Mutating a nanobody against a plasmid stabilization protein

The target was a plasmid stabilization protein from Verrucomicrobiae.

Target sequence: MTYEFHPAAEQEYADAAHWYEDQVEGLGGRFAAAIGQAVMSILKEPGRFQHLGDGLRVFRLNRWPYKLYYGYDQGGSHIRIVCVMHQKRQPEYWMERLRR

Starting nanobody, numbered sequentially along its chain: QVQLQESGGGLVQPGGSLRLSCAASGSISSNNIMGWYRQVPGKERELVATITGSGTATFADSARGRFTISRGNAKNTVYLQMNNLKPEDTAVYYCWSLDLFSSSGGTWGQGTQVTVSS

Backbone model:
């Protein structure tokens, strides 16, 4: 099982981690570790998390107000992280990323 | 475990240039984010610049237009080119790395001093 980040999702997690680091020293690193654990959970059981249709799924972080949206084709071996999104944002702004 | 070593700091006159380097030891993921913070004694660290694994750079307002950030071919090394340096750029510069698969998530270097003085 392999994975990749859409470049915009990569930037979203970087921006969030730096924001947390500015709030409390070390918090940005803890956020990044939580994202990493989420990715590992998805890779282990890619079909486990909430299905939104057309191979799109969402992983909700337990202690952070963030979600990971990812694509997973049934029977596939590749995960594409398309958005690292704050829970208060609307999903429509990243839907175009699914076309890549 | 990732370790970071900064180099390239020093004393330079206003208007001068310096190039900082940060070398990461150990395995880093392709999605590793690297960047630079700086700190003046008695003040909070502030972000200077970041670069993503895909090569997208961002800059604090104080650095925009004067500094550039790049990665080496193997992506284990990050460079901060600082031009038109000003006395207010005087600080300890810390390399920072976010690695999704490290147990700590993030790592700081030990810092390199940059002093801009006439």
């Amino acid at each position: 099982m392999t994975y990749e980040f859409h470049p915009a999702a990569e930037q979203e997690y970087a921006d969030a981690a730096h924001w947390y680091e500015d709030q409390v020293e070390g918090l940005g690193g803890r956020f990044a570790a939580a994202i990493g654990q989420a990715v590992m959970s998805i890779l282990k059981e890619p079909g486990r998390f909430q299905h939104l249709g057309d191979g799109l799924r969402v992983f909700r972080l337990n202690r952070w107000p963030y979600k990971l949206y990812y694509g997973y084709d049934q029977g596939g071996s590749h995960i594409r992280i398309v958005c690292v999104m704050h829970q208060k944002r609307q999903p429509e702004y990243w839907m175009e990323r699914l076309r890549r | 475990q990732v370790q970071l070593q900064e180099s390239g700091g020093g004393l330079v006159q206003p208007g001068g240039s310096l190039r900082l380097s940060c070398a990461a030891s150990g395995s880093i993921s392709s999605n590793n984010i690297m960047g630079w913070y700086r700190q003046v004694p008695g003040k909070e660290r502030e972000l200077v610049a970041t670069i993503t694994g895909s090569g997208t750079a961002t800059f604090a307002d104080s650095a925009r237009g004067r500094f550039t950030i790049s990665r080496g071919n193997a992506k284990n090394t990050v460079y901060l080119q600082m031009n038109n340096l000003k006395p207010e750029d005087t600080a300890v510069y810390y390399c920072w790395s976010l690695d999704l698969f490290s147990s700590s998530g993030g790592t700081w270097g030990q810092g390199t001093q940059v002093t801009v003085s006439s």

All structures and binding effects described here were computed, and none was measured.

The first step was L100G+G106F, which, per the model, probably lowered affinity. In the binder's CDR3, L100 had nestled against target F5, Y13, A32, I35 and G36, while G106 only grazed target G29. The variant could not be placed reliably on the target. Glycine may have emptied a hydrophobic patch, or phenylalanine may have crowded a close approach. The starting design remained the incumbent, the best so far.

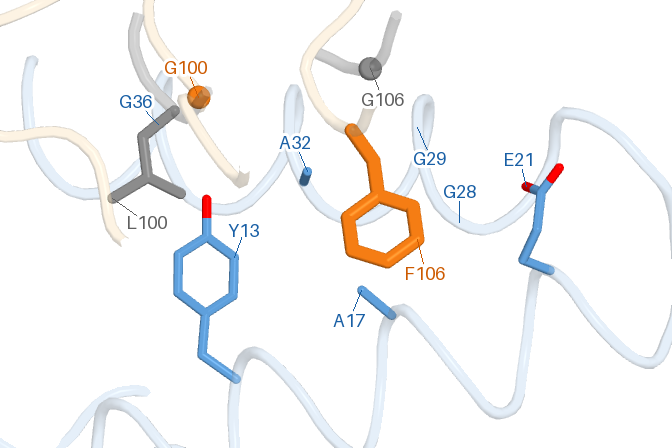
L100G+G106F near target Y13, G29, A32 and G36, with old side chains gray, new ones orange and target residues blue. These views use one predicted model apiece and draw its polar contacts as dashes; the description keeps to bonds found in a majority of the models.

Relative to the incumbent, T52R+G53R seemed in the prediction to strongly disfavor complex formation. In CDR2, T52 had hydrogen-bonded to target E10 and lain against Q11, and the backbone of G53 had also bonded to E10. No dependable pose emerged, and the pair was dropped. Arginine complements glutamate in charge, but these long side chains probably did not fit a loop held so close to the helix.

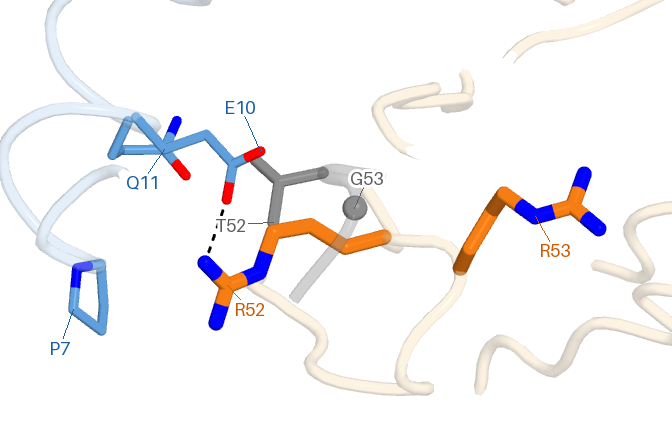
T52R+G53R beside target P7, E10 and Q11.

For T52D+L98Y, the model expected binding to fall sharply. The variant had no trustworthy pose and was set aside. Aspartate at binder position 52 would put a negative charge beside target E10, while tyrosine in CDR3 would add a large ring where L98 had rested on the small target residue A32. Either could have been responsible.

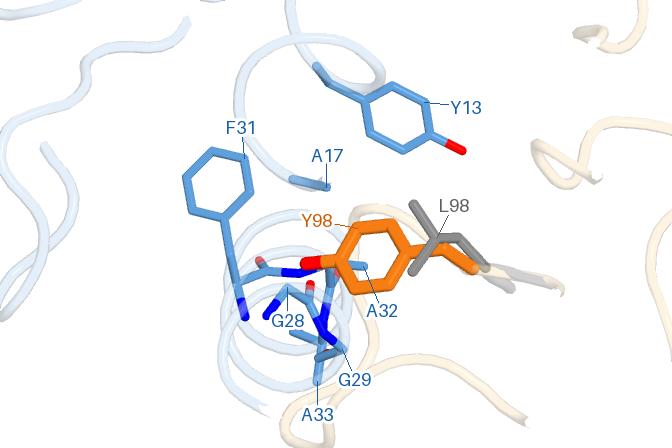
L98Y overlaid on the incumbent's pose, near target Y13, G29 and A32.

The binder with N31V+G53S was a stronger predicted hit and became the incumbent. In CDR1, N31 had hydrogen-bonded to target Y3 and E10 and touched F5; valine instead lay against F5, E10 and Y13. S53 kept the backbone bond to target E10 and added a further hydrogen bond to it. Elsewhere, binder S30 bonded to target Y3 and binder L100 reached Y3 and V39, while binder W96 lost target E21. A nonpolar group beside aromatic rings and a hydroxyl beside a carboxylate both make chemical sense, but their contributions could not be separated.

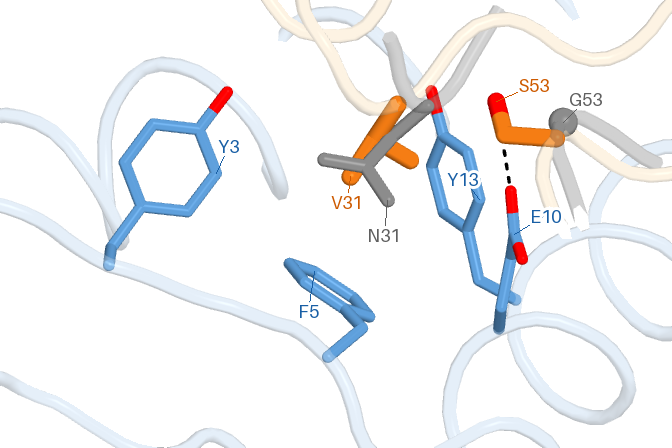
N31V+G53S with target Y3, F5, E10 and Y13.

The T58L+L100W variant was predicted to bind far less tightly than the incumbent, and was discarded. T58 in CDR2 had hydrogen-bonded to target Q11, which a leucine side chain cannot do. Binder L100 had fitted among target Y3, F5, Y13, I35, G36 and V39, a hollow that tryptophan may have overfilled. With no reliable pose, both explanations remained guesses.

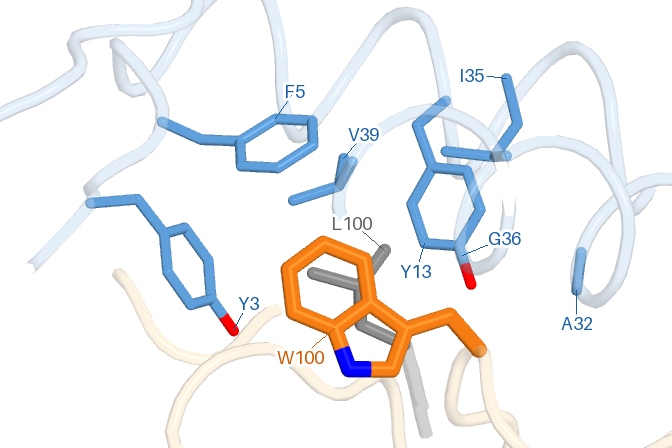
L100W among target Y3, F5, Y13, I35, G36 and V39.

When T52G+L100I was assessed, its computed binding was much weaker, so the incumbent stood. Binder T52 had leaned on target E10 and Q11, whereas glycine hardly reached E10. I100 kept target Y3, F5, Y13 and G36 but lost I35 and V39. Binder V31 also slipped off target E10 and Y13, although binder S54 gained P7. Removing the threonine side chain may have loosened the fit, but this step alone could not clear the isoleucine.

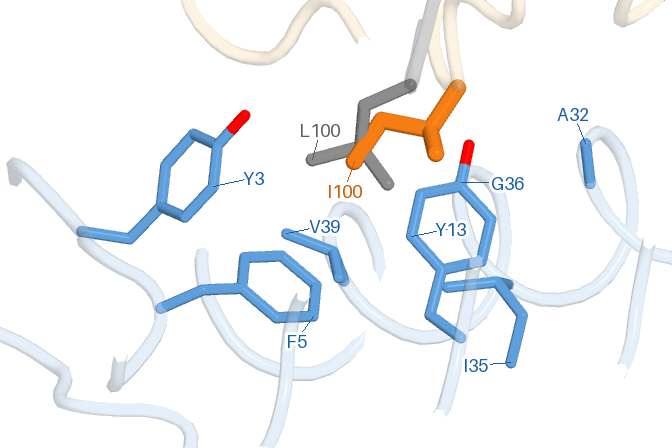
L100I with target Y3, F5, Y13, I35, G36 and V39.

Per the model, F101E probably boosted affinity by a large margin, and it was carried forward. In CDR3, phenylalanine had covered target Y3, G36, V39 and M40. Glutamate stayed against Y3 and M40 and added a hydrogen bond to Y3. Meanwhile, binder S30 lost its own bond to that tyrosine, and binder L98 lost target Y13 and A32. As the only mutation, F101E earned the credit. A carboxylate pairing with the tyrosine hydroxyl may have suited this spot better than a ring, though the contacts did not explain so large a gain.

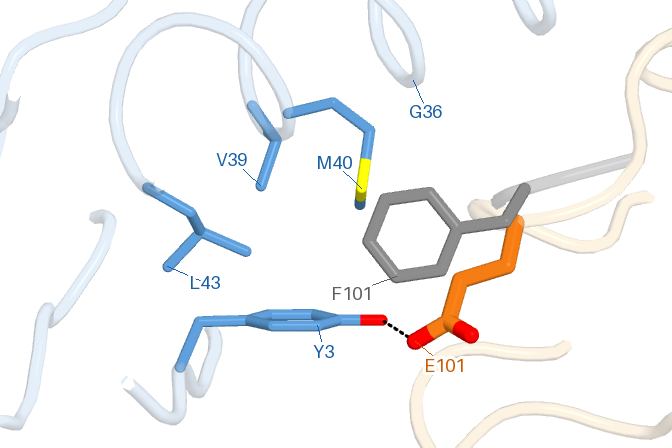
F101E near target Y3, G36, V39 and M40.

Against the new incumbent, T56D+L100I seemed to leave predicted complex formation about unchanged, and was not adopted. In CDR2, T56 had brushed target Q11, and aspartate merely brushed P7 and Q11. This time I100 kept all of leucine's contacts. Binder L98 regained target Y13 as binder V31 lost it. Isoleucine was therefore tolerated here, which cast suspicion on T52G in the earlier pairing, although the background had since changed.

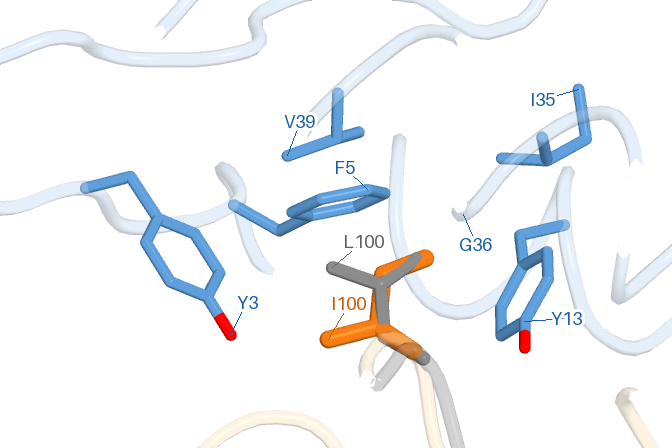
L100I surrounded by target Y3, F5, Y13, I35, G36 and V39.

For T56D alone, the model expected binding to hold. Again the aspartate only skimmed target P7 and Q11, probably too peripheral for its charge to matter. Together with the previous step, this suggested that L100I was also roughly neutral. The incumbent was unchanged.

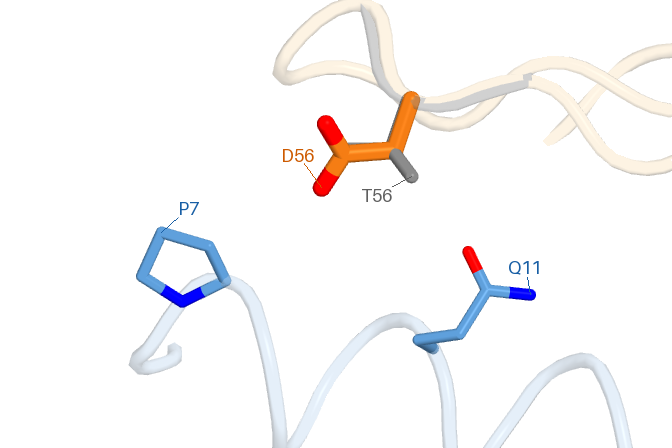
T56D near target P7 and Q11.

The binder with S54R+L100H was a far weaker predicted hit and was not kept. S54 in CDR2 had been in light contact with target P7 and E10, and binder L100 had filled the hydrophobic hollow. The model could not settle on a pose. Burying a polar histidine could have been costly, as could another bulky arginine near target E10.

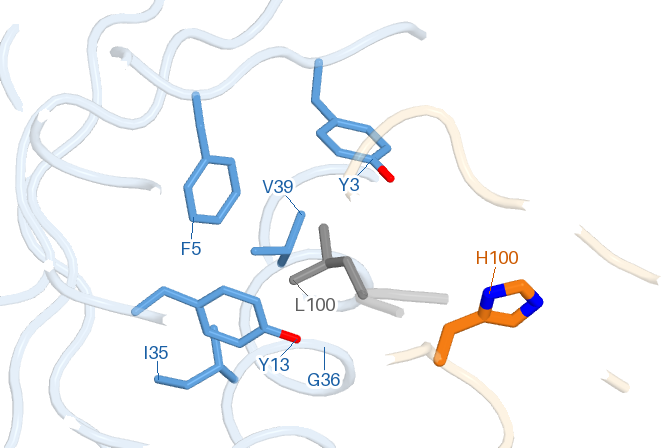
L100H overlaid on the incumbent's pose, among target Y3, F5, Y13, I35, G36 and V39.

The T50L+T56D+L100I variant was predicted to bind more tightly, and all three mutations entered the incumbent. In CDR2, T50 by then had no consistent contact with the target, whereas leucine lay against target H18. D56 stayed peripheral and I100 preserved the contacts in the hollow. Binder framework residue Y37 traded its packing against H18 for hydrogen bonds to the H18 backbone and target D22. Binder S54 gained target P7, and binder V31 lost Y13. Because T56D+L100I had been about neutral, the gain pointed to T50L, whose longer nonpolar side chain plausibly reached the histidine ring better.

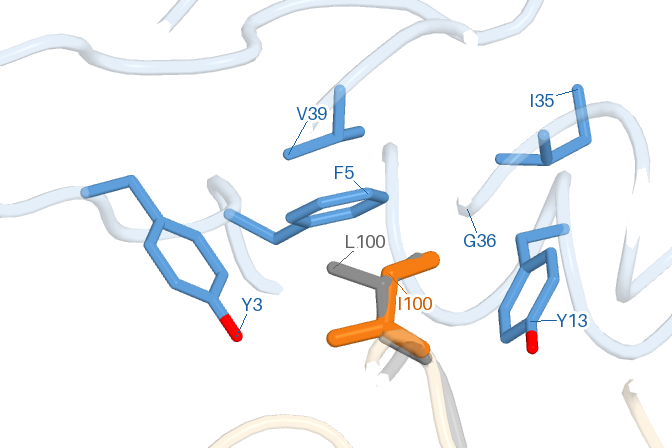
L100I within the triple mutant, with target Y3, F5, Y13, I35, G36 and V39.

On assessment, S30W+G105M gave far weaker computed binding and was dropped. S30 in CDR1 had only grazed target Y3, and G105 in CDR3 had skirted target G29, A32 and A33. No credible pose was found. Light contact need not mean spare room: a glycine facing such small helix residues may be what lets the two backbones approach. The tryptophan could equally have been the obstacle.

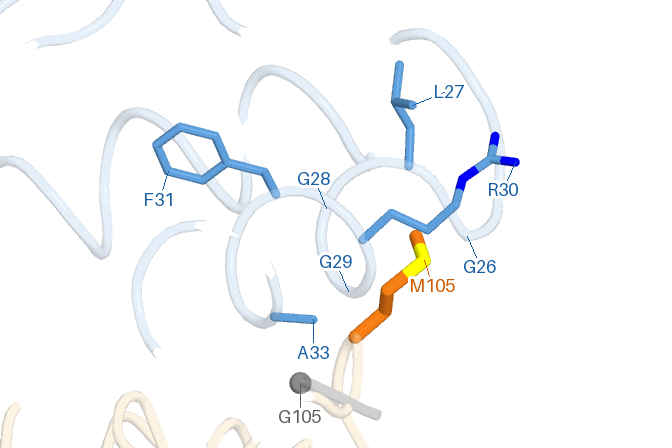
G105M overlaid on the incumbent's pose, near target G28, G29 and A33.

Per the model, V31Y+I33L probably lowered affinity greatly, leaving the incumbent in place. In CDR1, tyrosine kept valine's contacts with target F5 and E10, added Y3 and E4, and hydrogen-bonded to the F5 backbone. However, where I33 had touched target E10, Y13 and A14, leucine kept only A14. Binder Y37 lost its bond to the target H18 backbone, binder S54 lost P7, and binder W96 lost G28. The ring may have levered the binder out of position, or leucine may have fitted the helix poorly. New contacts at one residue did not ensure a better interface.

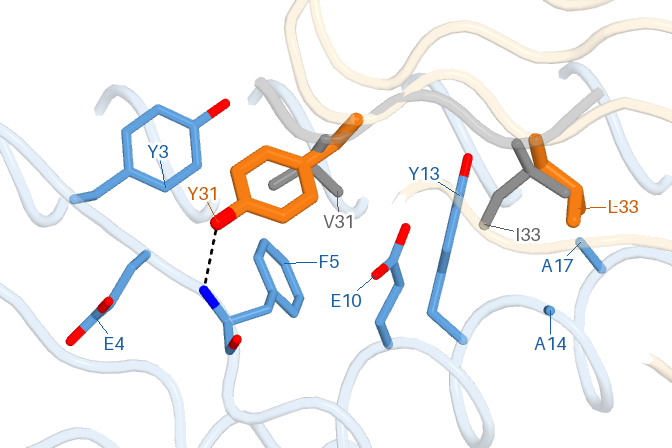
V31Y+I33L with target Y3, E4, F5, E10, Y13 and A14.

Compared with the incumbent, S103T seemed to leave modelled complex formation essentially unaffected, and was not retained. Serine and threonine at this CDR3 position both made only glancing contact with target A33, so the extra methyl group apparently had little to engage.

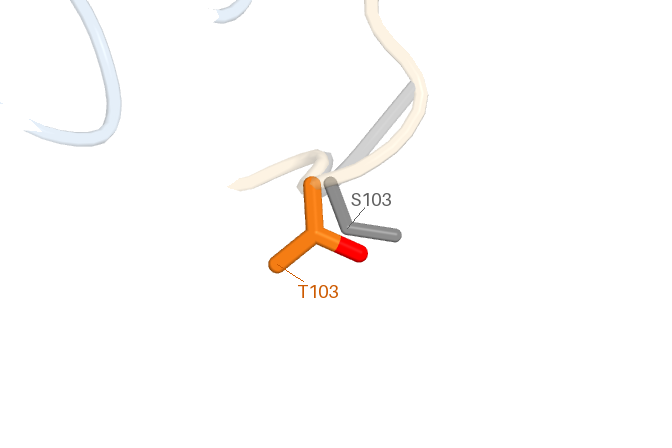
S103T, with no target residue close enough to be drawn.

For D56N+L98D, the model expected binding to fall steeply, and the incumbent stayed. N56 remained marginal, brushing target Q11. Binder L98 had rested on target A32, whereas aspartate lay against Y13 and hydrogen-bonded to it. CDR1 contacts shifted too: N32 picked up target Y3 and F5, but V31 lost F5 and E10, and I33 lost E10. Binder framework residue E44 also came close to the like-charged target E25. Since position 56 had tolerated both threonine and aspartate, a charge on the nonpolar surface at 98 was the likelier cause, though it was never tested alone.

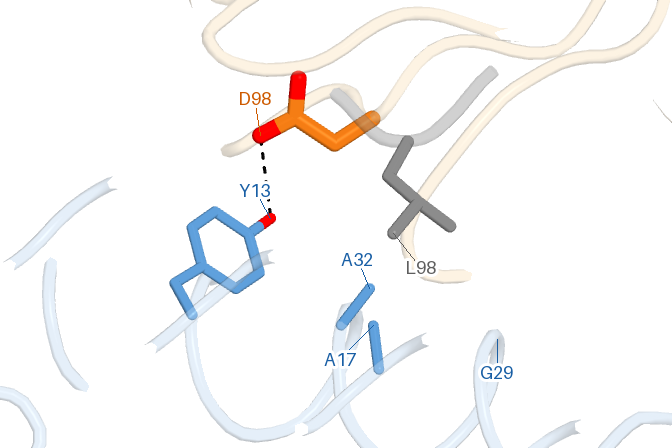
L98D near target Y13, A17, G29 and A32.

The binder with S30D was a predicted hit comparable to the incumbent, and was not taken forward. Serine had only just reached target Y3, and aspartate made no lasting contact, so there was probably little to lose.

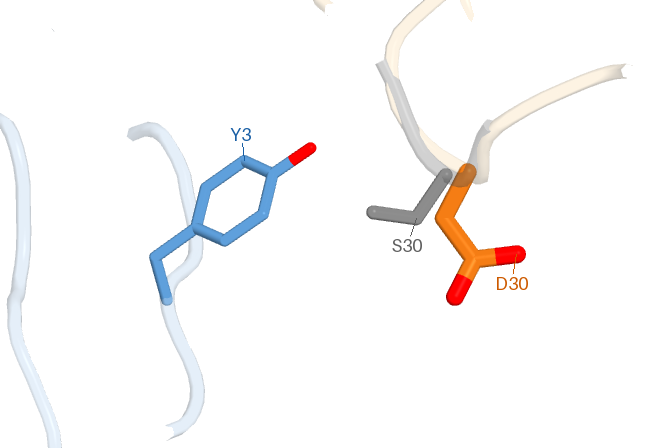
S30D near target Y3.

The best design overall carried N31V+T50L+G53S+T56D+L100I+F101E. It was predicted to bind far better than the start, with a confidently modelled interface.

Final sequence: QVQLQESGGGLVQPGGSLRLSCAASGSISSVNIMGWYRQVPGKERELVALITSSGDATFADSARGRFTISRGNAKNTVYLQMNNLKPEDTAVYYCWSLDIESSSGGTWGQGTQVTVSS

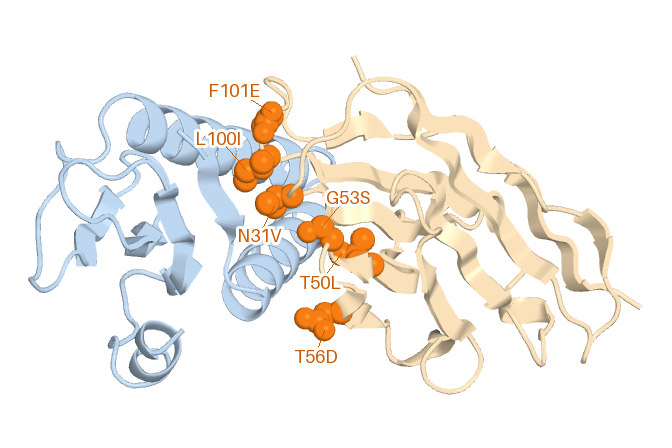
The final complex, with the target pale blue, the binder pale orange and side chains that differ from the start as orange spheres.

For this target, the predictions favored leucine or isoleucine at binder position 100, filling the hollow formed by target Y3, F5, Y13, I35, G36 and V39, with glutamate at 101 hydrogen-bonding to Y3. They favored compact hydrophobic residues alongside: binder V31 against target F5 and E10, I33 against E10, Y13 and A14, and L98 against A32. Around target E10 and Q11, they favored small hydroxyl-bearing residues, namely binder T52, S53, S54 and T58.

Farther along that helix, the predictions favored leucine at binder position 50 against target H18, joined by binder L47 and W96. The framework contributed as well, with Y37 bonding to target H18 and D22, W108 touching E21, and R45 forming a salt bridge with E25, although these residues were never varied. Binder positions 30, 56 and 103 tolerated the small substitutions tried.

The predictions argued against glycine, histidine or tryptophan at binder position 100, glycine or charge at 52, arginine near target E10, tyrosine or aspartate at 98, and added bulk in CDR1 or at the CDR3 glycines. Each of those warnings came from paired mutations, so they are less secure than the predicted gains from F101E and T50L.